Student: The target is the terminase small subunit, or possibly one domain of it. How does the starting design, an 89-residue minibinder, sit on it?

Target: MSVFALEQQLNKSKQAIDLRNLALKLSENAEFKKVILDEFCVKECARYAQLSADPTLSAEDRANSLALAQAAGHLKRYLSVLVRMGDVAESDLVNLQEQIELARAEEGAE

Starting design: SSFFKELSKIAAKAFVQTFAFILQILKKSGLSKKDKKEFLSFFLEILKSFEEALESSSDDDDDEAKEILAAVKSLIESFEEELEEVEKS

Predicted structure:
Amino acid sequence: MSVFALEQQLNKSKQAIDLRNLALKLSENAEFKKVILDEFCVKECARYAQLSADPTLSAEDRANSLALAQAAGHLKRYLSVLVRMGDVAESDLVNLQEQIELARAEEGAE
Amino acid sequence: SSFFKELSKIAAKAFVQTFAFILQILKKSGLSKKDKKEFLSFFLEILKSFEEALESSSDDDDDEAKEILAAVKSLIESFEEELEEVEKS
């Protein structure tokens, strides 16, 4: 793998770690819980779930409403994914930095 | 990321609309300047990851995927504008 490709991978790993740390911090924040997790993920979710059964809507609009109700679940699942991705990135960080040092030495020796 | 690449078109559209609702909630919230900046920045980074996933998997013949990508780009601009407004206040 080239030095350029390894450095891009390092930058993405650092971004994943930063985003995981922020997701963990926000998940414990009282205002984030209230405004995002309760207001959106509970209240708006419930409203769209009711619309998904509304007979005055077309079948397509009901399906879209169900997808919107499920979006709260997708957001919460993605938050869990962010934490897992950051954990993996953090565990691999030292090895990636060593690979970059080795690749730089090999490119310089050519 | 693989998360966004695995979403159906319907789920991806719903996810886009979710961010639009979140932006309205944050704009109208009584949150502190510090919290607004942090929450807006968090969702902006998620949107940028979504954009990257859509661009890396884009098919030139897939007009629906292009529409979803355009909507994500528009949301990124709107979040950036609101973040700038919050920073000025």

Tutor: The structures and outcomes here are model predictions, and experiments might show something different. The binder lies against a largely helical surface. Its first helix sets F3 and F4 against target Y78, and its second reaches target F40, A67, L68, H74 and L75. A loop passes target E31 and V35. The third helix places F39, F42 and F43 around target F32, while binder E38 forms a salt bridge with target K25. Each mutant is compared with the parent sequence, the best design up to that point.

Student: What about L7A with Q17H? Binder L7 grazes target H74, and Q17 rests on target L68.

Tutor: This mutant is predicted to bind far worse, and has no reliable pose. Such modest contacts hardly explain that, and the mutations can't be separated. The parent sequence stays.

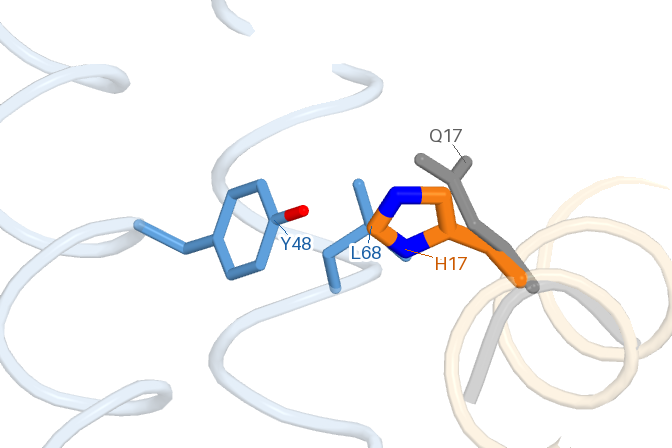
Q17H overlaid on the earlier pose near target Y48 and L68, with the old side chain gray, the new one orange and target residues blue. The close-ups each come from a single predicted structure, whose polar contacts are dashed; some don't hold up in repeat predictions, and the text doesn't count them.

Student: And D35N with E52D? D35 lightly touches target N29 and E31, while E52 has no lasting target contact.

Tutor: It is a better predicted binder and becomes the parent sequence. N35 hydrogen-bonds to target N29 and E31, and D52 stays clear. Replacing an acid beside a glutamate with a hydrogen-bond donor plausibly helps, though that mutation isn't isolated.

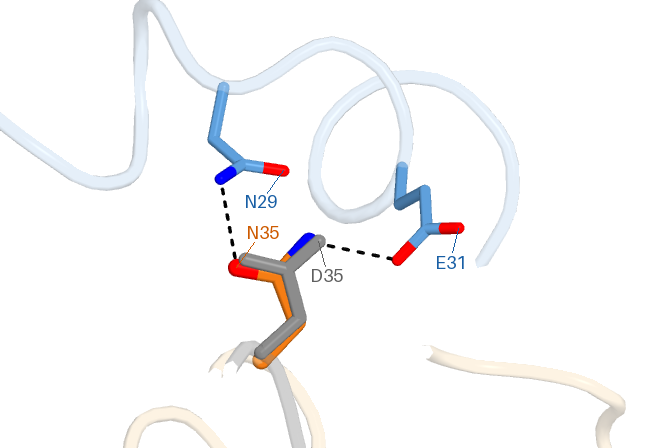
D35N with target N29 and E31.

Student: How do G30I and E45W fare? Loop residue G30 brushes target E31, and E45 brushes target L19.

Tutor: Predicted binding is about the same, so neither is kept. I30 still only skims target E31, while W45 lies against target Q15, D18 and L19. That extra contact brings no evident gain.

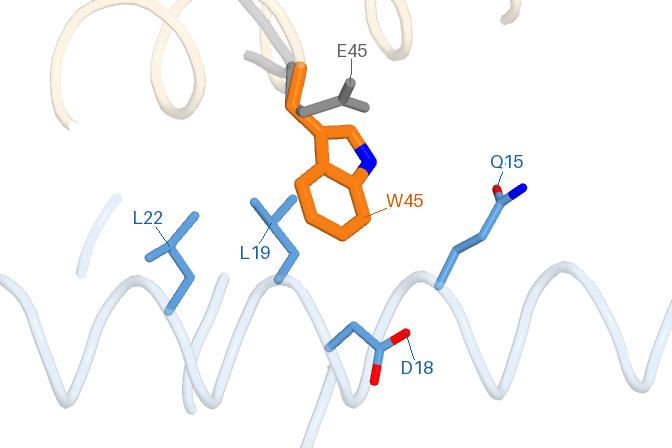
E45W with target Q15, D18, L19 and L22.

Student: What happens with A14R and L31P? A14 sits against target A67 and L68, and L31 against target E31.

Tutor: The mutant ranks worse and is dropped. R14 keeps target A67 and hydrogen-bonds to target Q70, but leaves L68. P31 only grazes target E31 and V35. Neighboring contacts rearrange, with binder F3 losing target H74 and F15 losing target L75. Arginine's bulk or proline's rigidity may disturb the fit.

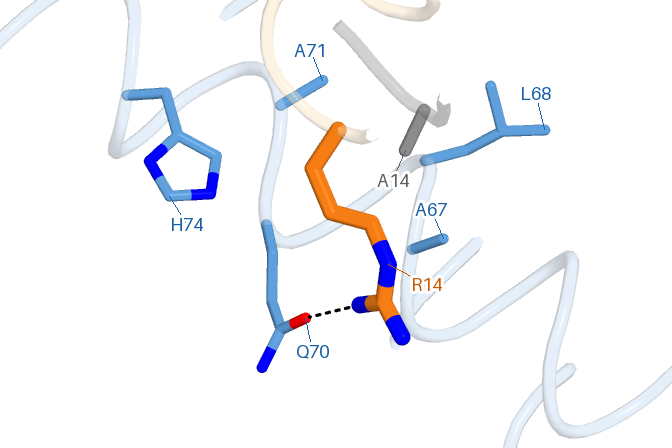
A14R with target A67, L68, Q70, A71 and H74.

Student: Suppose we take F15L and L31Y. F15 meets target A71, H74 and L75, and L31 meets target E31.

Tutor: Together they are predicted to weaken binding greatly, so the parent sequence stands. L15 no longer reaches target L75. Y31 touches target E31 and V35, while binder E38 loses target L26. Leucine may underfill the phenylalanine's site, but the tyrosine could also be responsible.

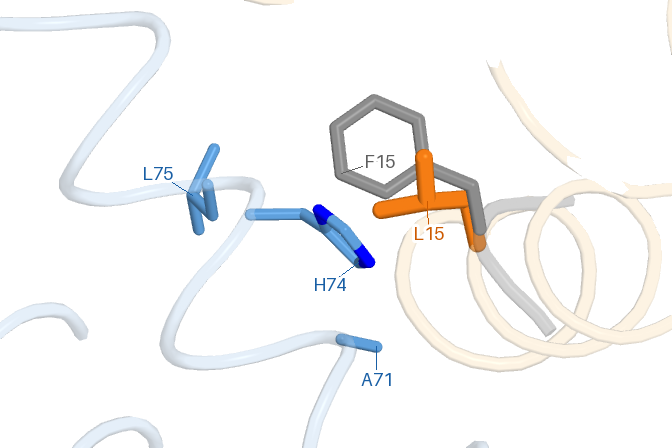
F15L with target A71, H74 and L75.

Student: What of F4E with S32D? F4 leans on target Y78, and S32 is just within reach of target E31.

Tutor: This is a poorer predicted binder and isn't kept. Neither acid holds a target contact, the pose shifts, and binder F3 loses target H74, R77 and Y78. Losing aromatic packing and placing an acid near target E31 are both plausible costs.

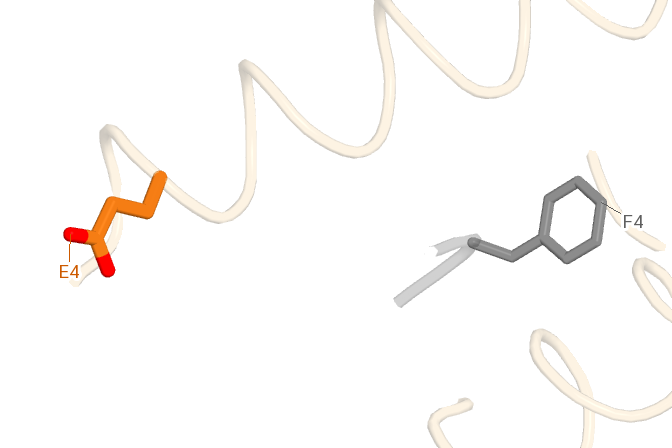
F4E with the old binder overlaid on the new pose, and no target residue near enough to draw.

Student: How about T18A and S32K? T18 contacts target F40, and S32 again just reaches target E31.

Tutor: The pair is predicted to strengthen binding and joins the parent sequence. A18 keeps target F40, and K32 makes a backbone hydrogen bond with target E31. Binder I22 gains target F40 and L31 gains target V35, though A14 loses target L68. Alanine may let the helix settle, and lysine may suit the acidic neighbor, but either could carry the gain.

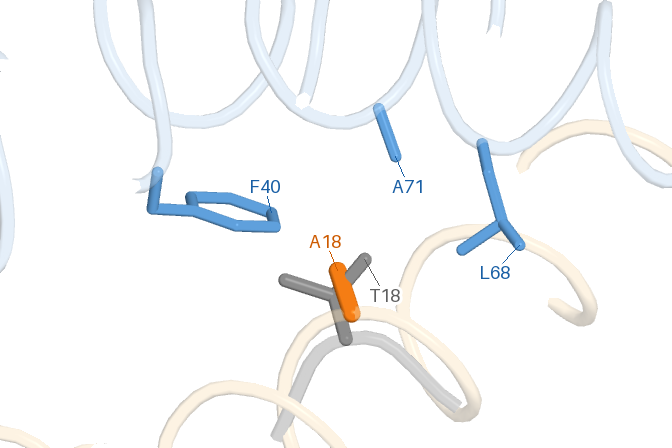
T18A with target F40, L68 and A71.

Student: And I22L with E38P? I22 touches target I36 and F40. E38 lies along target L22, K25 and L26, salt-bridging K25.

Tutor: It ranks far worse, no dependable pose emerges, and both are discarded. Proline lacks the backbone NH that a helix needs, so it may distort the third helix. The leucine's share is unknown.

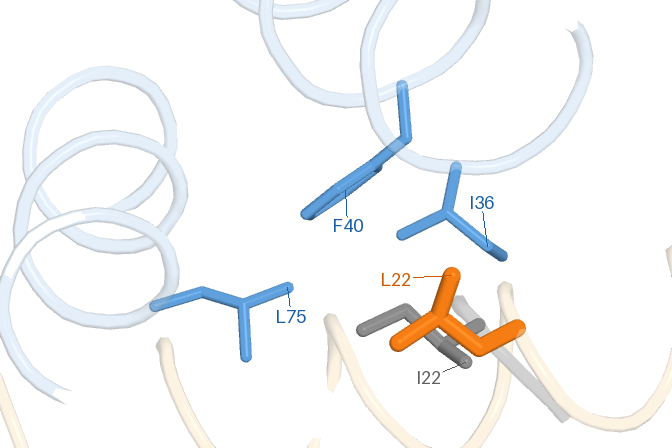
I22L with target I36, F40 and L75.

Student: What do L31I and S49P do? L31 rests on target E31 and V35, and S49 skims target Y78.

Tutor: They leave predicted binding roughly unchanged and aren't adopted. I31 keeps target E31 but not V35, and P49 makes no stable contact. These positions seem to be on the forgiving edge of the interface, at least for these replacements.

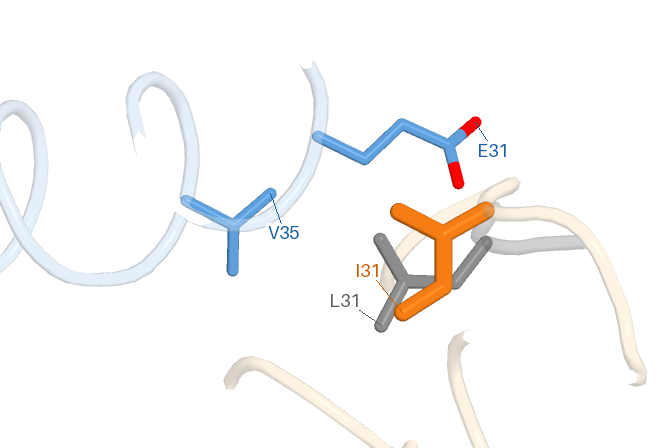
L31I with target E31 and V35.

Student: Consider A18Y and I22W. Both old residues touch target F40, and I22 also touches target I36.

Tutor: The mutant is a much poorer predicted binder, so we keep the parent sequence. Y18 spreads over target F40, Y48, L68 and A71 and hydrogen-bonds to L68's backbone, while W22 adds target L75. But binder I25 and L31 lose target V35, and F43 loses target F32. The large rings may wedge the surfaces apart.

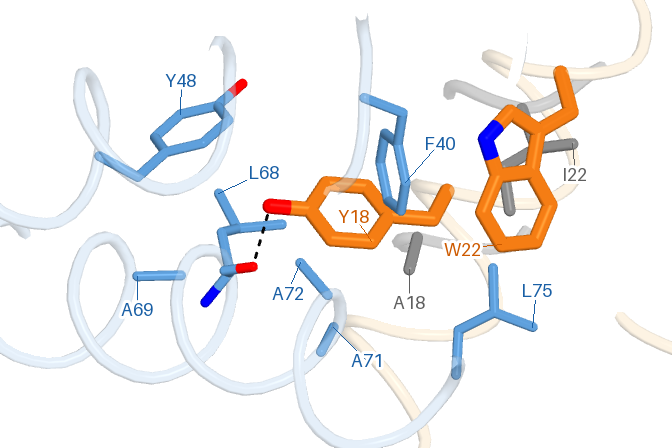
A18Y and I22W with target F40, Y48, L68, A71 and L75.

Student: What about K32R with F39R? K32 has its backbone hydrogen bond with target E31, and F39 nestles among target L26, N29, E31 and F32.

Tutor: It is predicted to bind much worse, lacks a trustworthy pose, and is set aside. K32R is conservative, so I suspect F39R, which puts a charge against target L26 and F32.

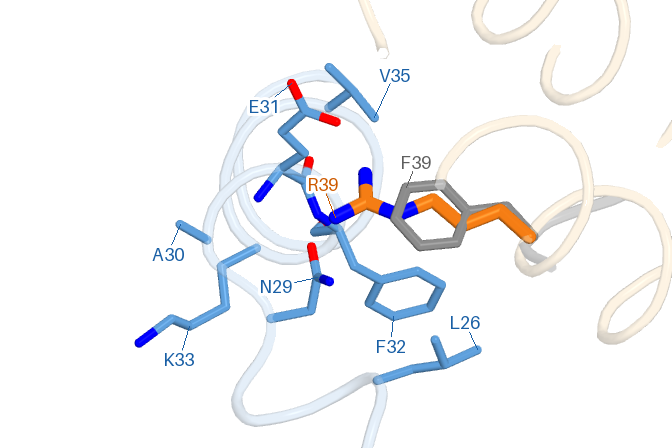
F39R overlaid on the earlier pose, with target L26, N29, E31 and F32.

Student: And A18G with F43L? A18 touches target F40, and F43 touches target F32, I36 and L75.

Tutor: This one ranks about level with the parent sequence, which stays. G18 only brushes target F40 and L68, L43 only brushes target I36, and binder E38 loses its packing against target K25. Binder F19 now reaches target L75, perhaps compensating.

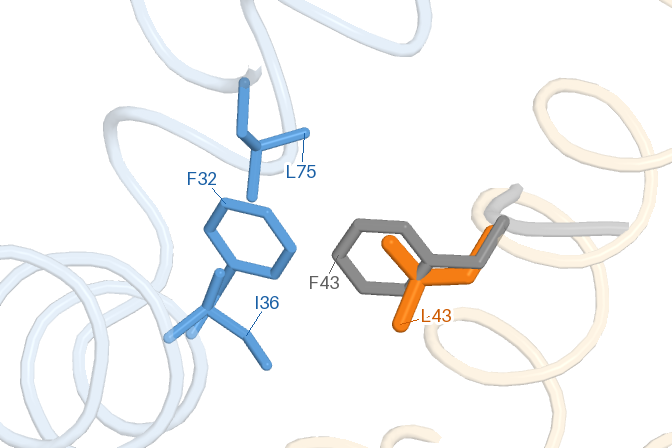
F43L with target F32, I36 and L75.

Student: What if F43L comes with F3M instead? F3 lies on target H74, R77 and Y78, and F43 sits as before.

Tutor: That combination is predicted to bind worse and is dropped. M3 touches target Y78 and V81, L43 has no persistent contact, and binder F15 loses target H74. Since F43L was tolerated alongside A18G, losing the ring at position 3 is the likelier cause, though the mutations may interact.

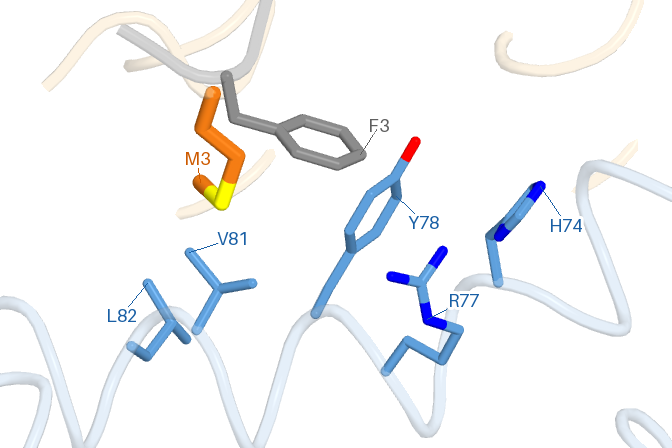
F3M with target H74, R77, Y78, V81 and L82.

Student: How do L31V and F39K fare? L31 contacts target E31 and V35, and F39 contacts target L26, N29, E31 and F32.

Tutor: They give a far poorer predicted binder whose placement is uncertain, and are not kept. Position 31 accepted isoleucine, whereas both mutants with a positive charge at 39 lose a reliable pose. That suggests 39 needs a nonpolar side chain.

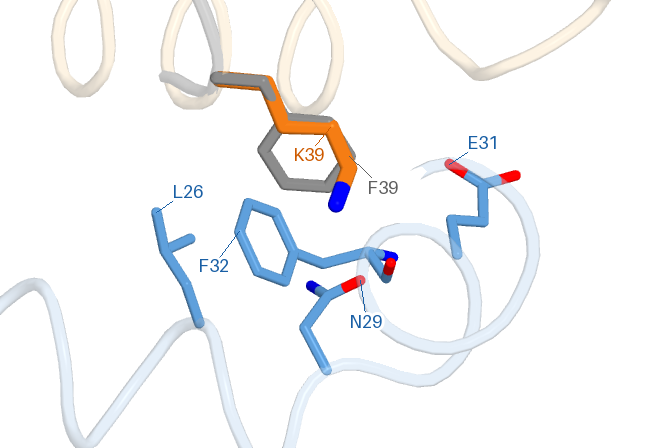
F39K overlaid on the earlier pose, with target L26, N29, E31 and F32.

Student: What about A14Y and E38V? A14 touches target A67, while E38 lies along target L22, K25 and L26, with its salt bridge.

Tutor: The mutant ranks worse, leaving the parent sequence in place. Y14 gains no partner beyond target A67. V38 loses target K25 and merely grazes L22 and L26. Valine is short and a poor helix former, which may matter, as may bulk at 14.

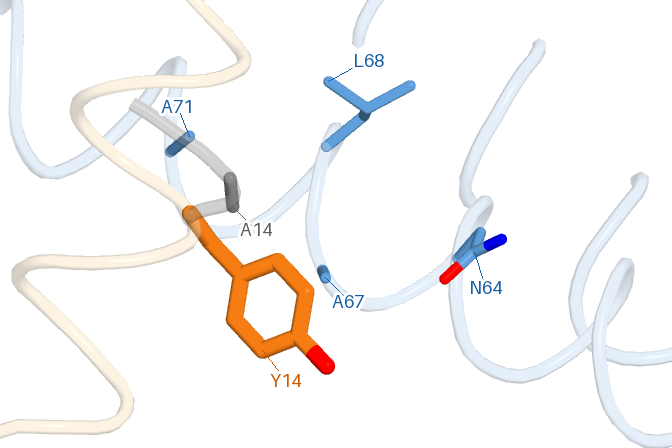
A14Y with target N64, A67, L68 and A71.

Student: And F21R with F42L? F21 rests on target F40 and E44. F42 reaches target L19, L22, A23, L26, F32, L79 and L82.

Tutor: This mutant is predicted to bind better and becomes the parent sequence. R21 keeps both partners and adds a salt bridge to target E44. L42 retains only target L22, L26 and F32, but binder E45 now lies against target L19, and I46 against target L82. The charge pair may help, or the smaller leucine may let the helix seat closer.

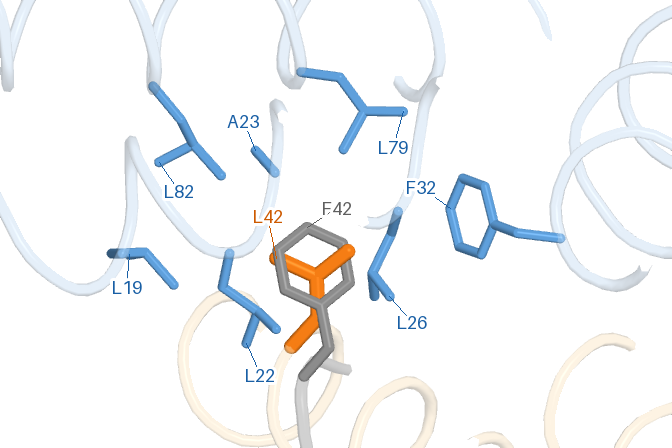
F42L with target L19, L22, A23, L26, F32, L79 and L82.

Student: What comes of I10L and E38M? I10 skims target A67, and E38 touches target L22 and L26 and salt-bridges K25.

Tutor: Predicted binding hardly changes, so neither is carried forward. L10 settles on target A67, and M38 lies along target L22, K25 and L26. Given the valine and proline mutants, a long, helix-friendly side chain at 38 may matter more than its charge.

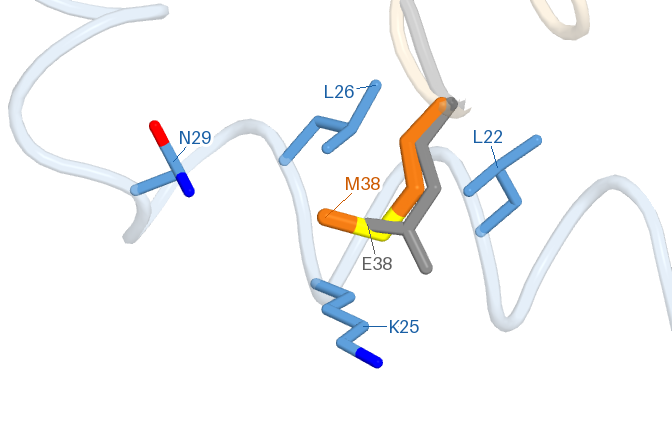
E38M with target L22, K25, L26 and N29.

Student: How about F15K with I22V? F15 sits on target H74 and L75, and I22 on target F40.

Tutor: They are predicted to weaken binding severely and are discarded. V22 keeps target F40, but K15 only brushes target H74 and Y78, and binder F3 and F4 both lose target Y78. As with F15L, removing the ring may loosen this region, although every mutant at 22 has also fared badly.

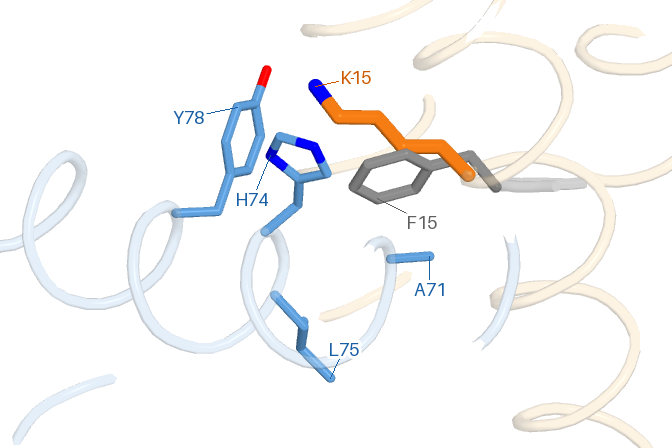
F15K with target A71, H74, L75 and Y78.

Student: And I25L with S49P? I25 contacts target V35 and F40, and S49 grazes target Y78.

Tutor: It ranks about the same, so the parent sequence stays. L25 trades target V35 for E39 while keeping F40, and P49 still grazes target Y78. Binder S29 picks up target V35 as L31 loses it, so the exchanges may roughly cancel.

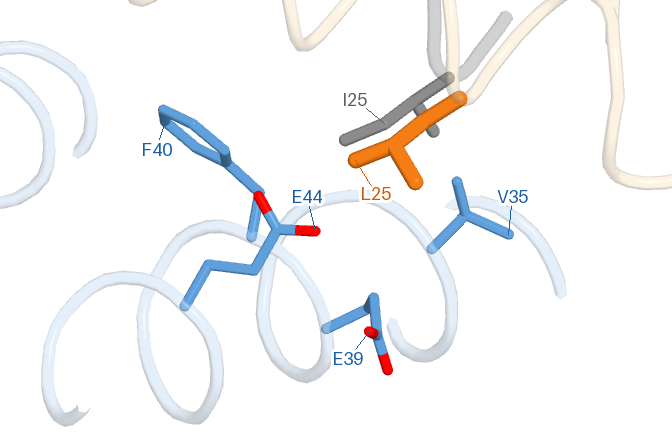
I25L with target V35, E39, F40 and E44.

Student: Which design is best overall?

Tutor: The one carrying T18A, F21R, S32K, D35N, F42L and E52D. It ranks far better than the start, and its interface is predicted with confidence.

Final design: SSFFKELSKIAAKAFVQAFARILQILKKSGLKKKNKKEFLSLFLEILKSFEDALESSSDDDDDEAKEILAAVKSLIESFEEELEEVEKS

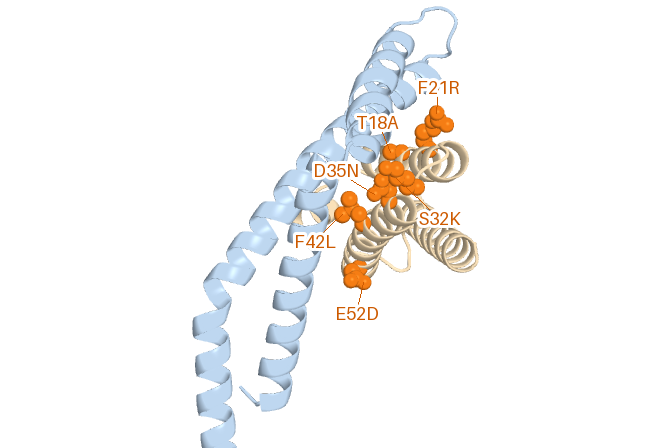
The final complex, with the target pale blue, the binder pale orange and side chains that differ from the start as orange spheres.

Student: So what does this target want from a binder?

Tutor: The mutations came in pairs, so each preference is an inference. The predictions favor aromatic rings at binder positions 3, 4 and 15 against target H74, L75 and Y78, and phenylalanine at 39 against target L26 and F32. Leucine is enough at 42, and position 38 seems to need a long side chain such as glutamate or methionine. Near target A67 and F40, they favor small residues at binder 14 and 18 and keeping isoleucine at 22.

Around that core, they favor polar partners for the target's acids: binder R21 for target E44, and binder K32 and N35 by target E31. They disfavor acids near target E31, positive charges at binder 15 or 39, proline at 38, and large rings at 18 and 22 together, even when those rings add contacts.